Minibinder replacements against a Paenibacillus GreA/GreB domain protein

The target is a Paenibacillus protein containing a transcription elongation factor GreA/GreB C-terminal domain. The site spans strands, helices and loops, and mixes hydrophobic side chains and prolines with charged residues, mostly acidic.

Target sequence: MNPSFGRGARTQLINQLLYFDEQSSAFLDDFCPQQGKERVNLEKFIEQYTAVLERLLAQDEVQFMQSLYSKVLIGSSVKVKYDDDGLEETFTIVFPTLTAPDKNYVSFLSPMGRQLLLATSGAVLTIEIPAGSFTVTIEEVKYACSGEFTKTG

Starting binder, a helical design of 85 residues: QRMEPEVRRLFRRIGLFFEETPENRGEFRRVERVLRRAEEEVLRRLREGELSEEEILRLVEAILEEAFRFMRRVEEEERRRRRRQ

In silico complex, binder last:
Amino acid sequence: MNPSFGRGARTQLINQLLYFDEQSSAFLDDFCPQQGKERVNLEKFIEQYTAVLERLLAQDEVQFMQSLYSKVLIGSSVKVKYDDDGLEETFTIVFPTLTAPDKNYVSFLSPMGRQLLLATSGAVLTIEIPAGSFTVTIEEVKYACSGEFTKTG
Amino acid sequence: QRMEPEVRRLFRRIGLFFEETPENRGEFRRVERVLRRAEEEVLRRLREGELSEEEILRLVEAILEEAFRFMRRVEEEERRRRRRQ
């Protein structure tokens, strides 16, 4: 494994922690402005995610690199297999402003991204959307370094 | 026959990227209705042999591109509106 890759990934995850620590209120105002249950649930989701990041960043370099290949994070590339027909597809989990359907870049707030986030390689998930539900298996997780917020200024 | 599951999977893509919210409910439900009717029509044409598999996939791709573009605009307008408050 290239050592500069590990430093880059660690730096990006630290930047995510700093962003959520400093900008979570502004983020919530942009993406879930109404007070209520949905906003509280998003707050808890972000707290859960950042707690996992803190734990990962406390690991030594070997364990940290292993985690990047097993746990779905913002910035991960996730290969899924649809259980009904065996087709495989790869999604990249990104911050909302980087959503790109033609590249399978899904926001961590989207239904697909939210349900994949923090899952472990090998997990079998039931994905729920308004049109119904379906089952996928997570075949492979990689950190693709797409987790950086594009902040202007 | 094999195309039917693929077409159904493609038509559910909008729900992978966009969630219904109180603020977009009208627009989101309208898009879902349009996509459901489009799906039914595409599957009908496939079963009756009116279009080749390649033509079906191109048609579905075009329909989805328009739905994605519309929903992205809805989200952008909502964020801009909120920033003015």
């Amino acid at each position: 494994m290239n050592p500069s890759f590990g430093r880059g990934a660690r730096t990006q995850l630290i930047n995510q922690l700093l962003y959520f620590d400093e900008q979570s209120s502004a983020f919530l105002d942009d993406f879930c402005p109404q007070q209520g249950k949905e906003r509280v649930n998003l707050e808890k989701f972000i707290e859960q995610y950042t707690a996992v990041l803190e734990r990962l960043l406390a690991q030594d370099e070997v364990q940290f690199m292993q985690s990047l290949y097993s746990k779905v994070l913002i910035g991960s590339s996730v290969k899924v297999k649809y259980d009904d027909d065996g087709l495989e597809e790869t999604f990249t989990i990104v911050f909302p402003t980087l959503t790109a359907p033609d590249k399978n870049y899904v926001s961590f707030l989207s239904p697909m991204g939210r349900q994949l986030l923090l899952a472990t390689s090998g997990a079998v998930l039931t994905i729920e959307i308004p049109a119904g539900s379906f089952t996928v298996t997570i075949e492979e997780v990689k950190y693709a370094c797409s987790g950086e917020f594009t902040k202007t200024g | 026959q094999r195309m039917e599951p693929e077409v159904r999977r493609l038509f559910r893509r909008i729900g992978l990227f966009f969630e219904e919210t109180p603020e977009n409910r009208g627009e989101f439900r309208r898009v879902e209705r349009v996509l459901r009717r489009a799906e039914e029509e595409v599957l009908r044409r496939l079963r009756e042999g009116e279009l080749s598999e390649e033509e079906i996939l191109r048609l579905v791709e075009a329909i989805l591109e328009e739905a994605f573009r519309f929903m992205r605009r809805v989200e952008e307008e909502e964020r801009r509106r909120r920033r003015r408050q």

All structures, and all judgements of whether binding rises, falls or holds, are computed rather than measured. Each trial makes replacements in the baseline, meaning the best binder so far.

Swapped into the starting baseline, R13M/E19L greatly impairs predicted binding. Binder Arg13, in helix 1, forms a salt bridge with target Glu89 and hydrogen bonds to Asn104 and the Pro101 backbone. Binder Glu19, in the following loop, pairs with target Arg114 and rests on Pro111. Methionine and leucine cannot supply those polar bonds, which may be why the variant has no reliable placement.

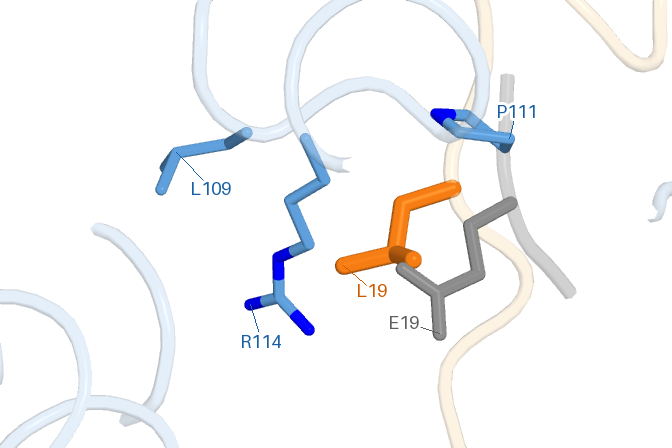
E19L near target Pro111 and Arg114, with the old side chain gray, the new one orange and target residues blue. In every panel, a dashed line is a polar contact in that particular model; some don't hold up in repeat predictions, and the text doesn't count them.

The verdict on F17I is a predicted loss. Binder Phe17, in helix 1, lies against target Pro101 and Val106, whereas isoleucine keeps only Pro101. The shorter, branched side chain seems to cover this surface less well.

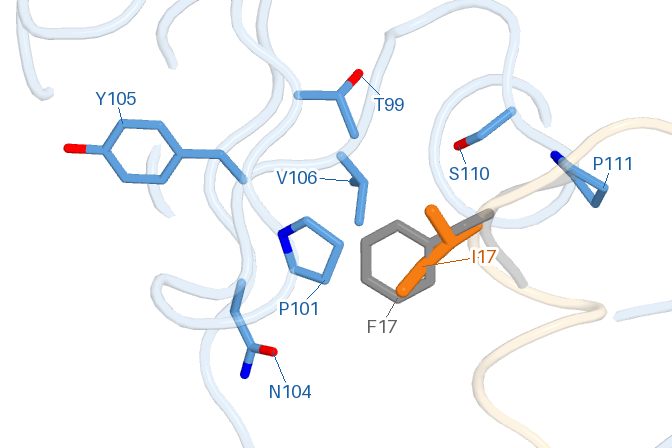
F17I near target Pro101 and Val106.

With F17M/E19K on the binder, predicted binding is far below the baseline. Methionine still reaches target Pro101 and Val106, while lysine leaves target Pro111 and Arg114 to pair with Glu38. Reversing a charge beside an arginine is a plausible cost, though losing the aromatic ring may also contribute.

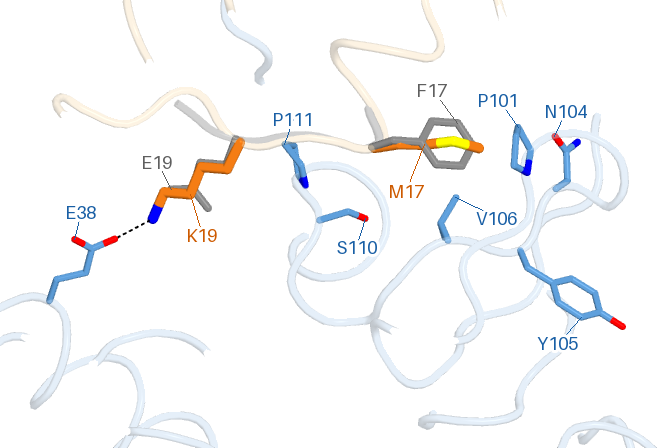
F17M/E19K with target Glu38, Pro101, Val106 and Pro111.

For R9Y/F28V, binding is expected to deteriorate sharply. Binder Arg9, in helix 1, lies along target Tyr82 and Leu87 and pairs with Asp85, while binder Phe28, in helix 2, covers target Pro130. The replacements remove a charge and shrink a hydrophobic side chain, but the modelled complex is too uncertain to show new contacts.

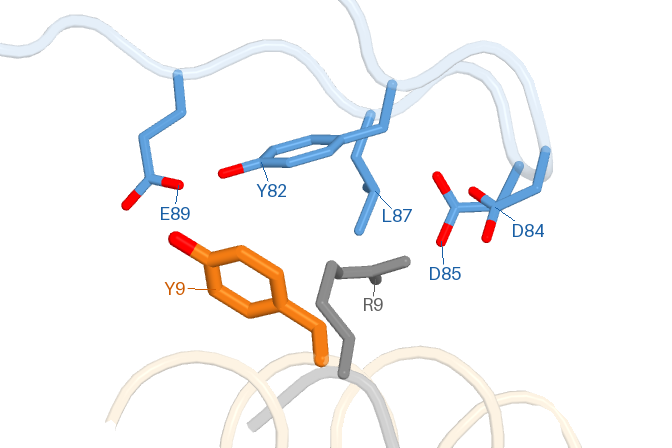
R9Y near target Tyr82, Asp85 and Leu87.

Set against the baseline, F17S is far inferior in predicted binding, with no dependable bound arrangement. Small, polar serine is a poor substitute for a ring against target Pro101 and Val106. Together with the milder loss for isoleucine, this suggests that the position needs hydrophobic bulk.

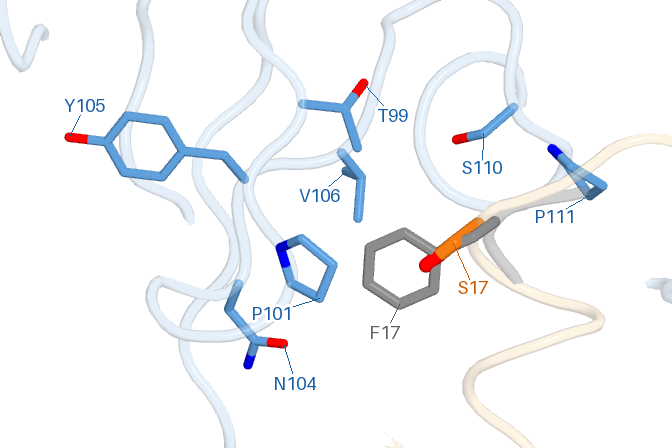
F17S beside target Pro101, Asn104 and Val106.

Introducing L16H/E19Y severely impairs computed binding and leaves the binder's position unresolved. Binder Leu16, in helix 1, nestles among target Phe91, Met112, Ile129 and Phe134, with its backbone hydrogen bonded to Ser110 and Met112. Histidine is probably too polar for this pocket, but tyrosine also removes the charge that pairs with target Arg114.

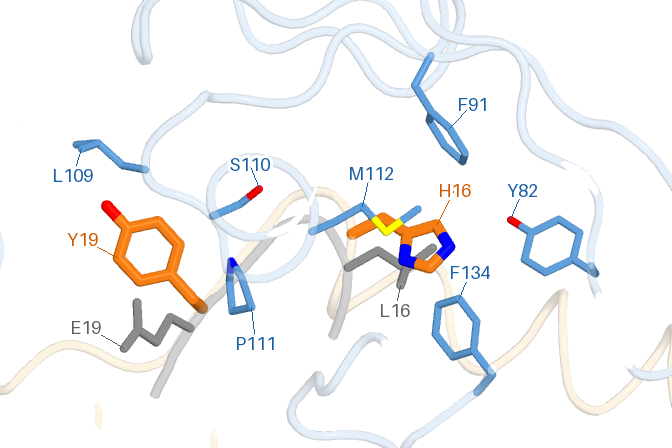
L16H/E19Y with target Phe91, Pro111, Met112 and Phe134.

R13F is judged a large loss in predicted binding, and no convincing complex emerges. Phenylalanine can neither pair with target Glu89 nor donate hydrogen bonds to Asn104 and the Pro101 backbone. Made alone, this replacement points to the importance of binder Arg13's polar network.

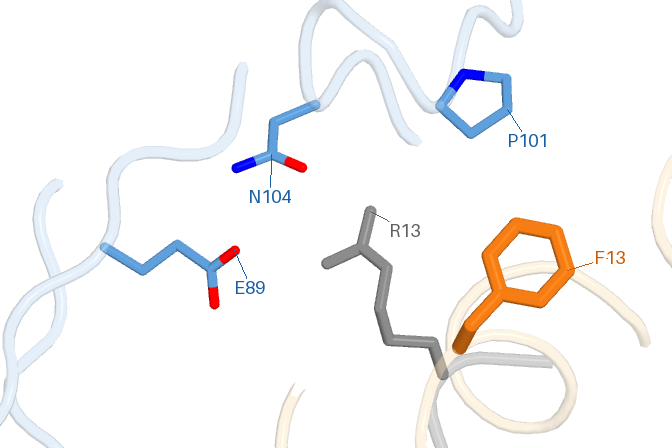
R13F near target Glu89, Pro101 and Asn104.

With R12V on the binder, predicted binding is about level with the baseline. Binder Arg12, in helix 1, leans on target Ile129 and Phe134, and valine retains Ile129. A smaller nonpolar contact apparently suffices, but the replacement is not kept.

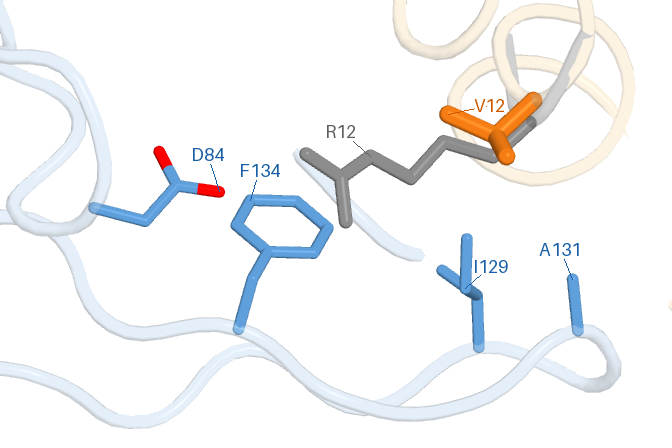
R12V near target Asp84, Ile129 and Phe134.

For E32L/R79L, binding is predicted to improve. In helix 2, binder Glu32 has no lasting contact, while leucine grazes target Pro130. In helix 3, binder Arg79 rests on target Phe31, while leucine rests on Asp30. Nonpolar side chains may suit these surfaces better, although neither replacement is tested alone. Both enter the baseline.

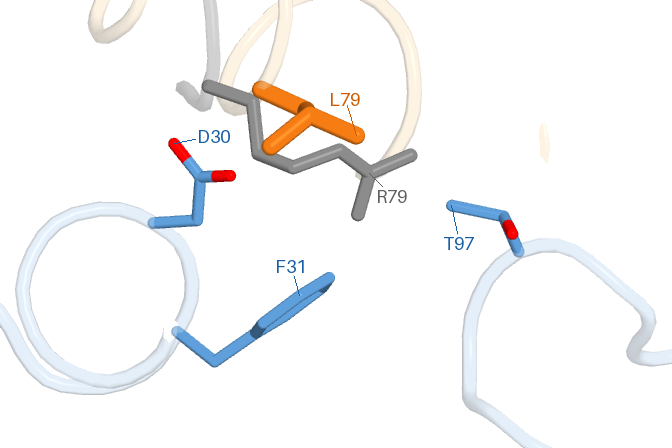
R79L near target Asp30, Phe31 and Thr97.

Compared with this new baseline, L32F/F68V is far inferior in modelled binding. Binder Phe32 loses leucine's light touch on target Pro130, while Val68, in binder helix 3, still meets target Pro101. Binder Phe17 even gains target Asn104 and Tyr105, so the contacts do not explain so large a drop.

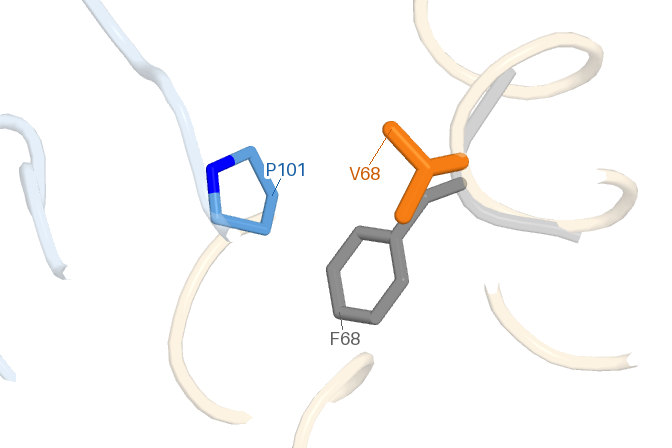
F68V beside target Pro101.

Swapping in G15P impairs predicted binding. Binder Gly15, in helix 1, only brushes target Pro111, Ile129 and Pro130. Proline presses on Ile129, but binder Arg12 loses that residue, and binder Leu16 loses target Phe91 and its backbone bond to Ser110. Proline may distort the helix or crowd its neighbour in the pocket.

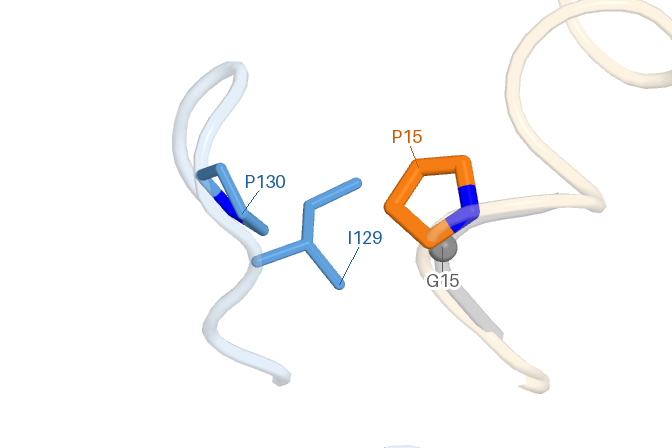
G15P near target Ile129 and Pro130.

The computed verdict on L16K/L79F is a heavy loss, with no trustworthy placement of the binder. Putting charged lysine into the hydrophobic pocket around target Phe91 is the likelier cause. However, exchanging leucine for a bulkier ring beside target Asp30 may matter too.

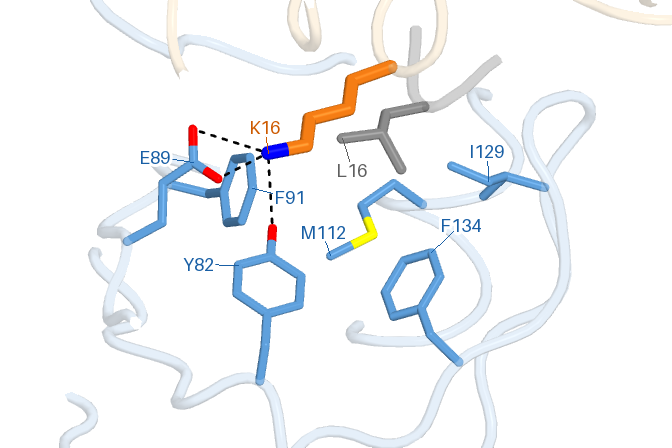
L16K among target Phe91, Met112, Ile129 and Phe134.

With R72Q on the binder, predicted binding goes up. Binder Arg72, in helix 3, lies against target Pro101. Glutamine keeps that contact and adds a hydrogen bond to the target Thr99 backbone, suggesting that the shorter, neutral amide fits this loop better. It is carried forward.

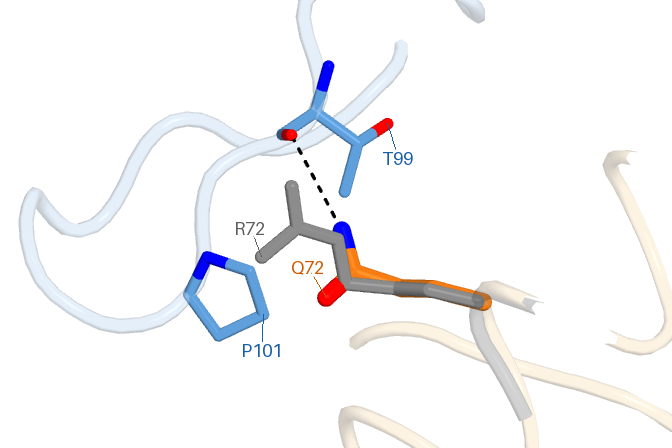
R72Q near target Thr99 and Pro101.

For G15Q, binding is expected to deteriorate. Where glycine only skims the surface, glutamine meets target Ile129 and Pro130 and hydrogen bonds to the Ala131 backbone. Yet binder Leu16 loses its backbone bond to target Ser110, and binder Phe28 leaves target Pro130. The added side chain seems to displace more useful contacts than it makes.

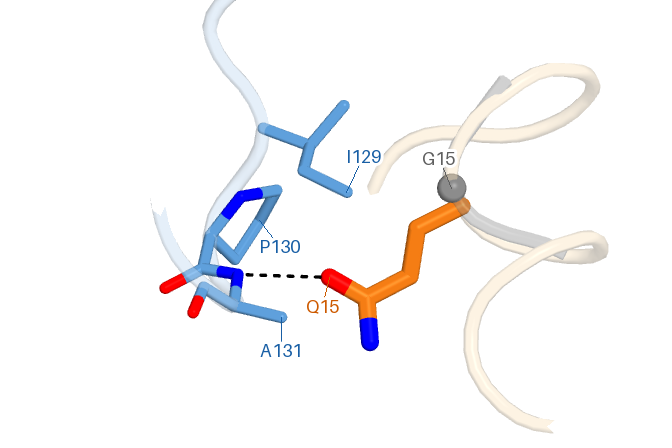
G15Q near target Ile129, Pro130 and Ala131.

Set against the baseline, I14V/F68L is superior in predicted binding. Binder position 14, in helix 1, makes no persistent target contact before or after, and binder Leu68 preserves the contact with target Pro101. Elsewhere, binder Phe17 gains target Asn104, and binder Arg83 hydrogen bonds to the target Thr152 backbone. The helices may be settling differently, through either replacement or both. The pair joins the baseline.

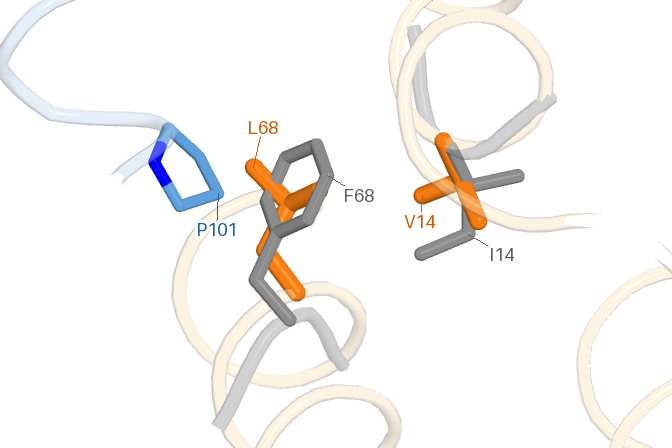
I14V/F68L with target Pro101.

Introducing G15Q/E75H impairs predicted binding. Glutamine repeats its earlier contacts, and binder His75, in helix 3, bonds to the target Pro96 backbone where glutamate had no stable partner. The binder also gains contacts with target Thr97, Thr99 and Tyr105. However, binder Arg13 loses its bond to target Pro101, and binder Phe28 and Leu32 both leave target Pro130, again suggesting crowding at position 15.

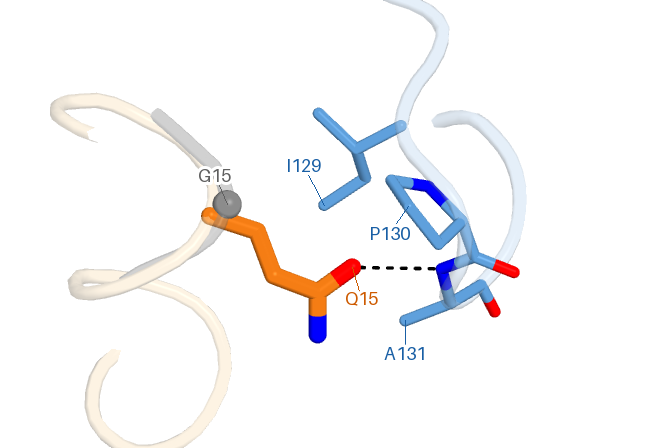
G15Q beside target Ile129, Pro130 and Ala131.

R12Q/R13K comes out as a predicted loss. In this baseline, binder Arg12 pairs with target Asp84 and touches Ile129 and Phe134, while glutamine keeps only Ile129. Binder Lys13 holds target Glu89 and Asn104 but misses the Pro101 backbone. Binder Arg9 picks up target Asp84, and binder Arg83 loses target Thr152. Lysine may only partly reproduce arginine's network, though either replacement could be responsible.

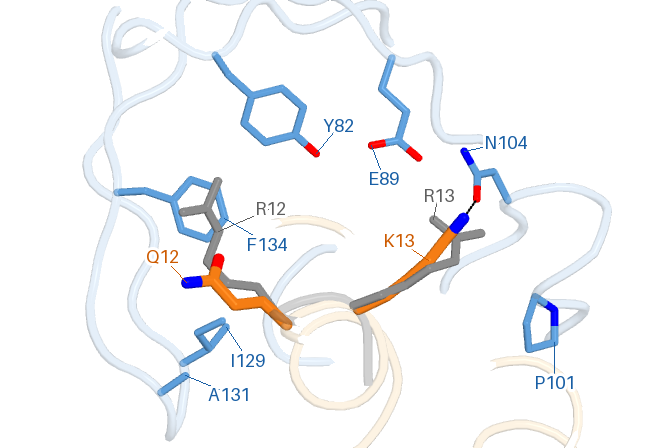
R12Q/R13K with target Glu89, Pro101, Asn104, Ile129 and Phe134.

The best design carries I14V/E32L/F68L/R72Q/R79L and is predicted to bind far better than the start, with a confidently modelled interface.

Final sequence: QRMEPEVRRLFRRVGLFFEETPENRGEFRRVLRVLRRAEEEVLRRLREGELSEEEILRLVEAILEEALRFMQRVEEEELRRRRRQ

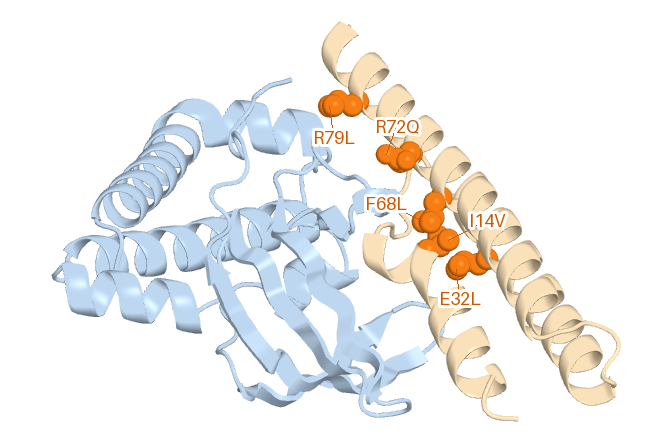
The final complex, with the target pale blue, the binder pale orange and side chains that differ from the start as orange spheres.

The predictions favor an interface built on binder helix 1, with Leu16 in the target's hydrophobic pocket, aromatic Phe17 over target Pro101 and Val106, and Arg13 linking target Glu89, Asn104 and the Pro101 backbone. Binder position 15 does best as glycine, while position 12 tolerates valine. The salt bridges of binder Arg9 and Glu19 and the ring of Phe28 look worth keeping, though the evidence comes only from paired replacements.

Around that core, the predictions favor a neutral amide at binder position 72 to bond with the target Thr99 backbone, leucines at 32 and 79 together, and leucine at 68 alongside valine at 14. They disfavor nonpolar residues at 13, proline or glutamine at 15, smaller side chains at 17, the L32F/F68V pair and, probably, polar or charged residues at 16. They also disfavor new contacts that come at the expense of those made by binder Arg13, Leu16 and Phe28.